Variants of an antibody Fv against the mRNA interferase MazF

The target was MazF from Actinomycetes: MRGDVYRLRAPKATQGHEQRGPRYAVVVQTDRFALSTLLVAPTSTSVTPTVFRPRISLNGTTTYVLVEQTTAVNADTRLGDFAGRLEPGELTDVDAALRLVLDLR

The starting binder was an antibody Fv: VH: QVQLQQSGPRLVRPSQTLSLTCAISGDSITKRDIFWSWIRQSPSRGLEWLGRTLYFNSPYNYYAVSVKSRITVNPDTSRNQFTLQLNSVTPEDTALYYCARQTEGNGSHGSNMYWGQGTLVTVSS VL: QSALTQPASVSGSPGQSITISCTGTSKDVRSLDMVSWYQQHPDKAPKVLLYDVSKRPSGVSSRFSGSKSGNTASLTISGLQAEDQADYHCSSLVSLTRYVFGGGTKLTVL

All structures and binding outcomes described here were predicted by computer, and none was measured. Numbering runs sequentially along each chain. Binder residues are marked heavy-chain or light-chain, and unmarked residues belong to the target.

The site comprised a loop from T48 to F52, strand residues R55, T62 and Y64, a helical face from E90 to L100 with E87 nearby, and the tail from D103 to R105. At the start, heavy-chain F35 and E104 and light-chain L93 and L96 surrounded target V51, while heavy-chain L54, F56 and Y60 lay against target L100. Light-chain K27 and R98 formed salt bridges with target E87 and D93, respectively.

The variant with heavy-chain N57->H + S58->R was predicted to bind about as strongly as the starting design, which remained the running best. Both original CDR-H2 residues only grazed the target's tail. The histidine found no lasting partner, while the arginine formed a salt bridge with D103 but also lay against the positively charged R105. Attraction and repulsion may have cancelled.

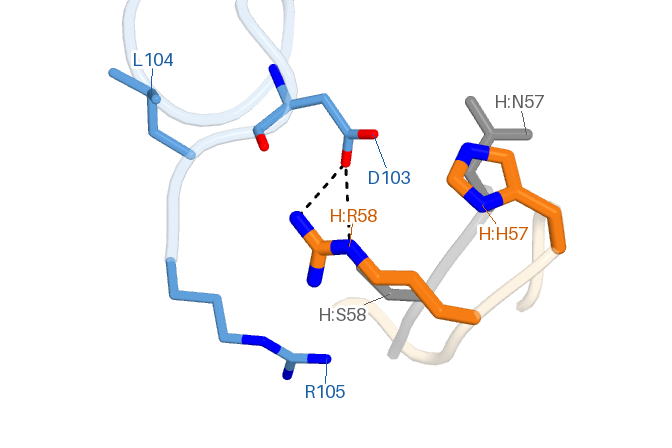
Heavy-chain N57->H + S58->R near target D103, L104 and R105, with old side chains in gray, new ones in orange and target residues in blue. Each close-up shows one of several predicted models, with close polar atoms joined by dashes; the text goes by what most predictions agree on, which may be fewer bonds.

With heavy-chain G105->S + light-chain L93->N, predicted binding went up, and this variant became the running best. The CDR-H3 serine, like the glycine, only brushed T50. In CDR-L3, the asparagine gave up the leucine's packing against V51 and lay at the edge of V51 and R55. Elsewhere, heavy-chain S58 gained a hydrogen bond to R105. These contacts did not readily explain the gain, and neither change was tested alone.

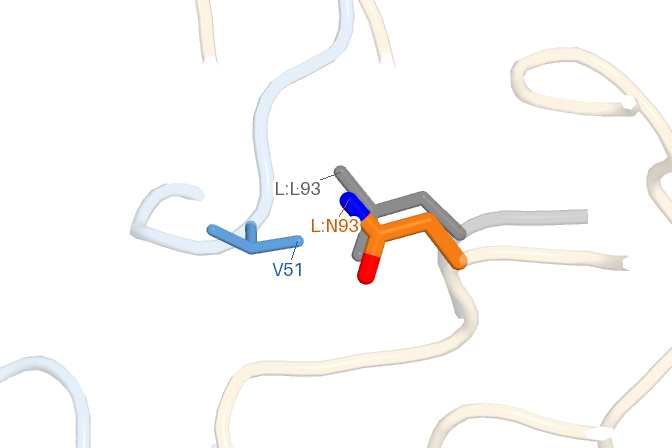
Light-chain L93->N beside target V51.

Light-chain K27->H + R30->S was computed to preserve affinity and was not kept. In the running best, the CDR-L1 lysine now barely reached E87, and the arginine had no steady partner. Neither replacement held a target contact, so there was probably little to lose.

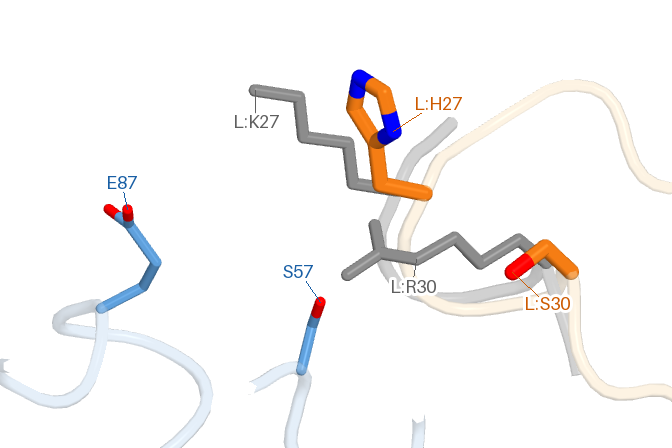
Light-chain K27->H + R30->S with target S57 and E87.

Heavy-chain Y60->W was predicted to strengthen binding and was carried forward. The CDR-H2 tyrosine had rested on L100, D103 and R105, with hydrogen bonds to D103 and the L104 backbone. Tryptophan gave up those bonds but extended the packing to R99 and L104. Heavy-chain F35 and L54 also settled against target F52, and the heavy-chain P59 backbone hydrogen-bonded to R105. A broad ring apparently suited the junction of helix and tail better than a smaller ring bearing a hydroxyl.

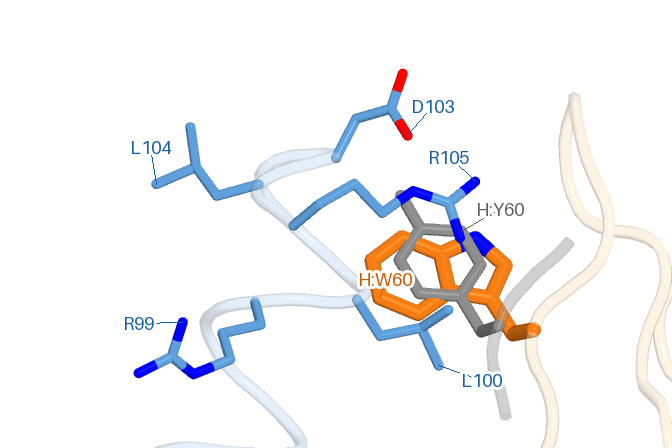
Heavy-chain Y60->W with target R99, L100, D103, L104 and R105.

The binder bearing heavy-chain R52->K was modelled as engaging the target less tightly than the running best and was set aside. The CDR-H2 arginine only skimmed V51, and lysine made no steady contact. Although new backbone hydrogen bonds appeared elsewhere, heavy-chain F35 lost its packing on V51, and heavy-chain L54 came away from F52 and L100. Since the charge was conserved, arginine's length or flat guanidinium group may have supported these neighbours.

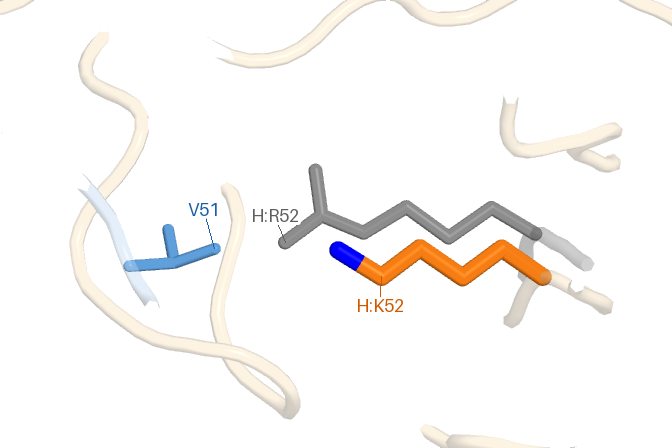
Heavy-chain R52->K near target V51.

The light-chain M34->F variant was predicted to bind less strongly than the running best and was dropped. The CDR-L1 methionine lay against P49 and T50, whereas phenylalanine touched P49 and R55. Heavy-chain F35 and E104 both lost their packing with F52, suggesting that the rigid ring fitted the target loop less well than the flexible methionine.

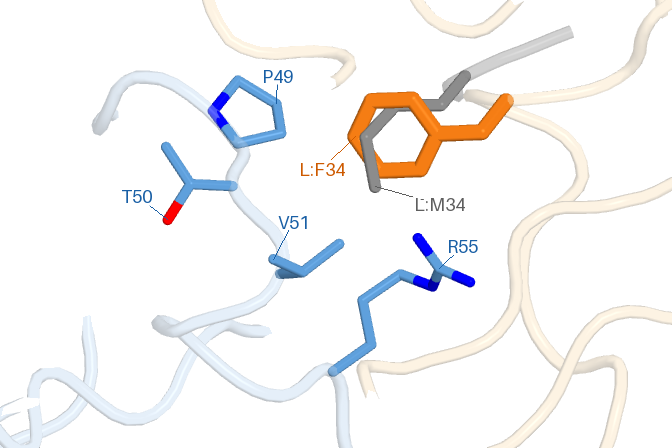
Light-chain M34->F with target P49, T50, V51 and R55.

With heavy-chain R52->T + S58->A, predicted binding fell sharply, and the running best stood. Alanine could not make the serine's hydrogen bond to R105, and threonine lost the arginine's marginal contact with V51. Heavy-chain packing on F52 and L100 also diminished. This resembled the lysine variant, although the cost could not be divided between the two changes.

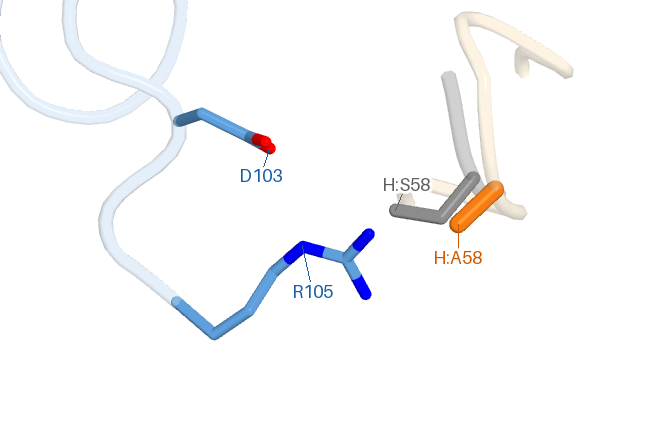
Heavy-chain S58->A near target D103 and R105.

Heavy-chain W60->Y + light-chain S31->N was computed to lower affinity and was not kept. The CDR-L1 asparagine rested on T62 as the serine had. Tyrosine recovered hydrogen bonding to D103 but no longer covered R99 or L104, and heavy-chain F35, L54 and E104 drew away from F52. Given the earlier single change at heavy-chain position 60, losing tryptophan was the likelier cause.

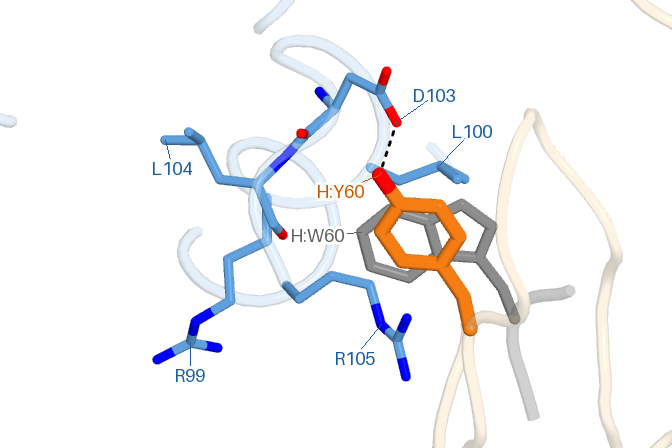
Heavy-chain W60->Y with target R99, L100, D103, L104 and R105.

Heavy-chain W60->R was predicted to weaken binding, so tryptophan stayed. Arginine formed a salt bridge with D103 but left R99, L100, L104 and R105, and the backbone hydrogen bond from heavy-chain P59 to R105 disappeared. A charge pair seemed unable to replace the broad aromatic contact.

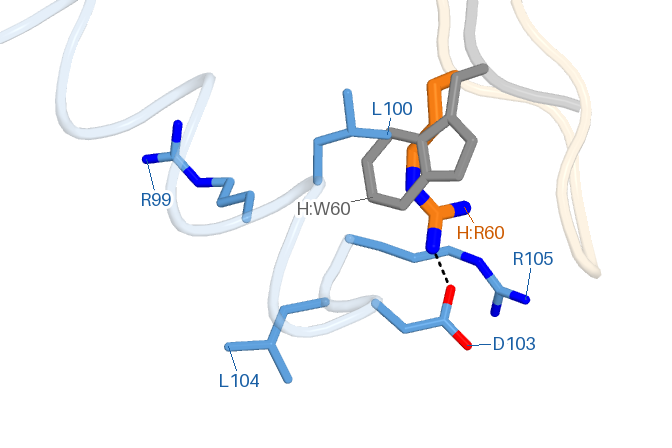
Heavy-chain W60->R with target R99, L100, D103, L104 and R105.

The binder bearing heavy-chain S58->T + light-chain D28->Q was modelled as engaging the target about as tightly as the running best, which was retained. Threonine kept a hydroxyl and the hydrogen bond to R105, while the CDR-L1 glutamine lost only the aspartate's faint contact with R55. Light-chain R30 gained contacts with R55, G89 and E90, without evident net benefit.

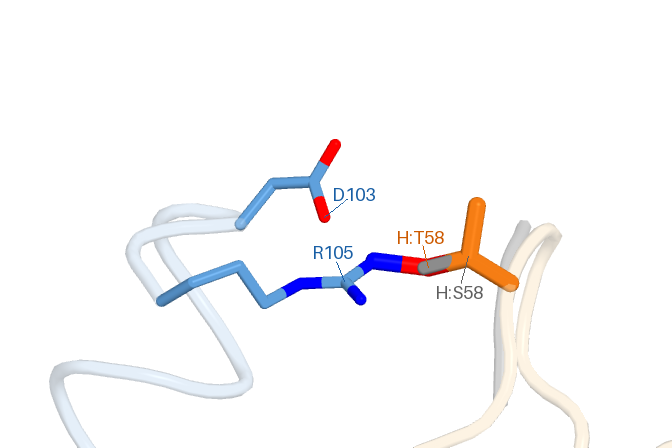
Heavy-chain S58->T near target D103 and R105.

The heavy-chain E104->Y variant was predicted to bind less strongly than the running best and was discarded. The CDR-H3 glutamate had lain along T50, V51 and F52 and hydrogen-bonded to T50. Tyrosine kept V51 and F52 but lost T50, and heavy-chain F35 and L54 parted from F52. The bulky ring may have both removed a polar anchor and crowded its neighbours.

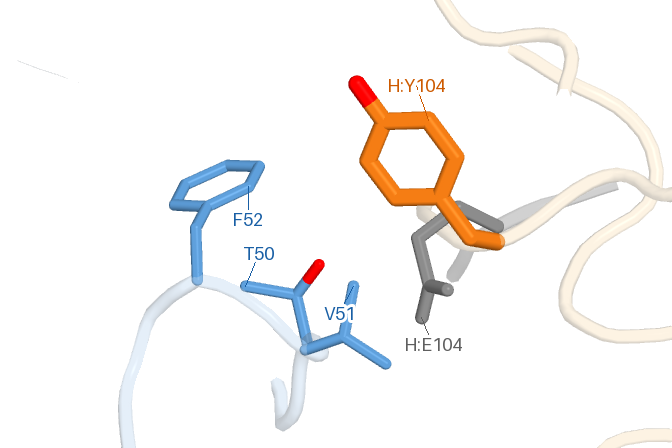
Heavy-chain E104->Y with target T50, V51 and F52.

With heavy-chain F35->L + light-chain K27->H, predicted binding dropped far below the running best, and neither change was kept. The CDR-H1 phenylalanine had pressed against V51 and F52, but leucine held neither, and neighbouring contacts with that loop loosened. Histidine exchanged the lysine's salt bridge to E87, present in this running best, for contact with S57. Because histidine had been tolerated in an earlier pair, the missing phenyl ring was the stronger suspect, though it was not isolated.

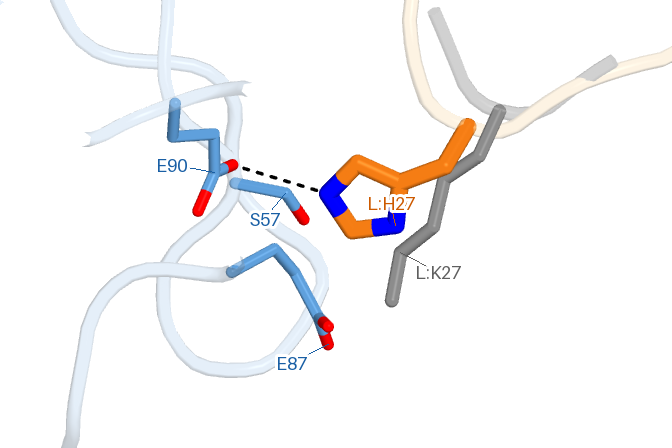
Light-chain K27->H with target S57, E87 and E90.

Heavy-chain D33->Y + light-chain V94->E was computed to enhance affinity and became the running best. Both original residues had made only glancing contacts. The CDR-H1 tyrosine now packed against F52, and the CDR-L3 glutamate met R55 with a salt bridge and a backbone hydrogen bond. The heavy-chain S105 backbone also bonded to T50, while light-chain K27 lost its bridge to E87. The aromatic pairing, the charge pairing or both could have supplied the gain.

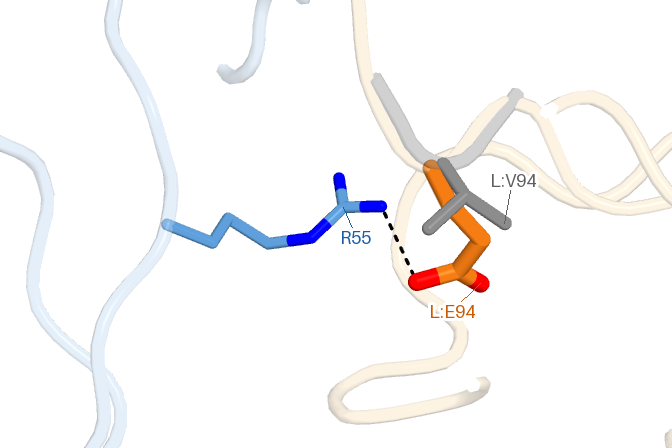
Light-chain V94->E beside target R55.

Heavy-chain R52->I + S105->F was predicted to weaken binding greatly and was rejected. Isoleucine lost the arginine's slight contact with V51. Phenylalanine lay on T50 and F52 in place of the serine's backbone hydrogen bond to T50. Although heavy-chain F56 gained contact with F52, heavy-chain Y33 and E104 lost it, and heavy-chain L54 left L100. That last loss had accompanied every replacement of the arginine, again suggesting a supporting role, though the new ring may also have competed for space.

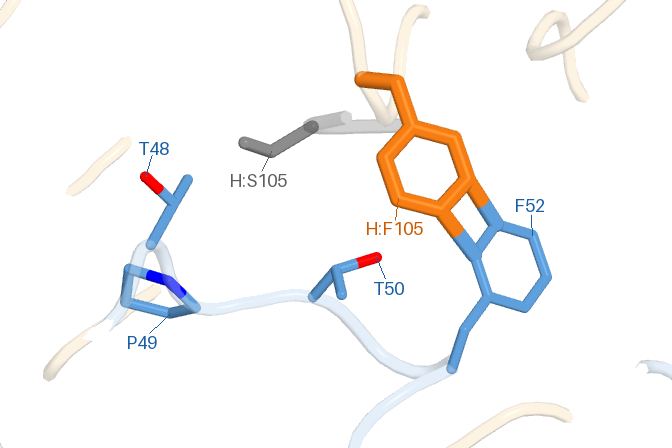
Heavy-chain S105->F with target T48, P49, T50 and F52.

The binder bearing light-chain L96->Y was modelled as engaging the target less tightly than the running best, so leucine remained. At this CDR-L3 position, both side chains touched V51, F52, A96, A97 and L100. However, target R55 lost its salt bridge with light-chain D33 and its hydrogen bond with the light-chain E94 backbone. The larger, more polar tyrosine may have shifted the light chain as it fitted between loop and helix.

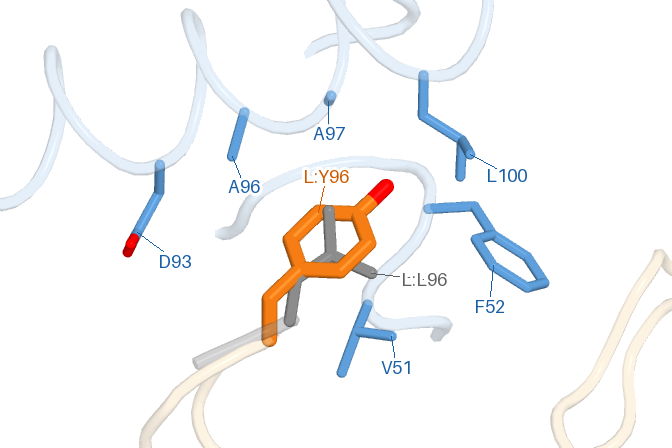
Light-chain L96->Y with target V51, F52, D93, A96, A97 and L100.

The best design overall carried heavy-chain D33->Y + Y60->W + G105->S and light-chain L93->N + V94->E. It was predicted to bind far better than the start, with a confidently modelled interface. Its sequence was: VH: QVQLQQSGPRLVRPSQTLSLTCAISGDSITKRYIFWSWIRQSPSRGLEWLGRTLYFNSPWNYYAVSVKSRITVNPDTSRNQFTLQLNSVTPEDTALYYCARQTESNGSHGSNMYWGQGTLVTVSS VL: QSALTQPASVSGSPGQSITISCTGTSKDVRSLDMVSWYQQHPDKAPKVLLYDVSKRPSGVSSRFSGSKSGNTASLTISGLQAEDQADYHCSSNESLTRYVFGGGTKLTVL

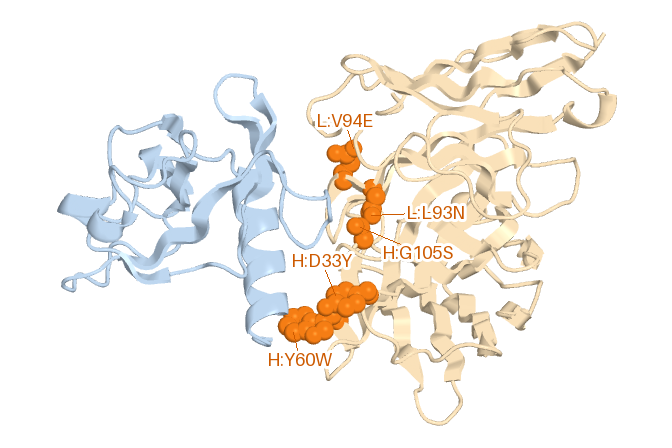
The final complex, with the target in pale blue, the binder in pale orange and side chains that differ from the start as orange spheres.

The predictions favored a binder that enclosed target V51, F52 and L100 with aromatic and aliphatic side chains. Tryptophan at heavy-chain position 60 spanned the helix and tail, heavy-chain Y33 and F35 covered the loop, and leucines at heavy-chain 54 and light-chain 96 reached both loop and helix. Around this core, the favored design placed heavy-chain E104 at T50, flexible light-chain M34 on P49 and T50, and a small hydroxyl side chain at heavy-chain 58 beside R105. Acidic light-chain D33 and E94 met R55, while basic light-chain R30 and R98 met target E90 and D93.

The predictions also favored keeping heavy-chain R52, despite its scant target contact. They argued against aromatic rings at light-chain 34 and 96 or heavy-chain 104, and against trading the broad packing of heavy-chain W60 for hydrogen bonds or a salt bridge.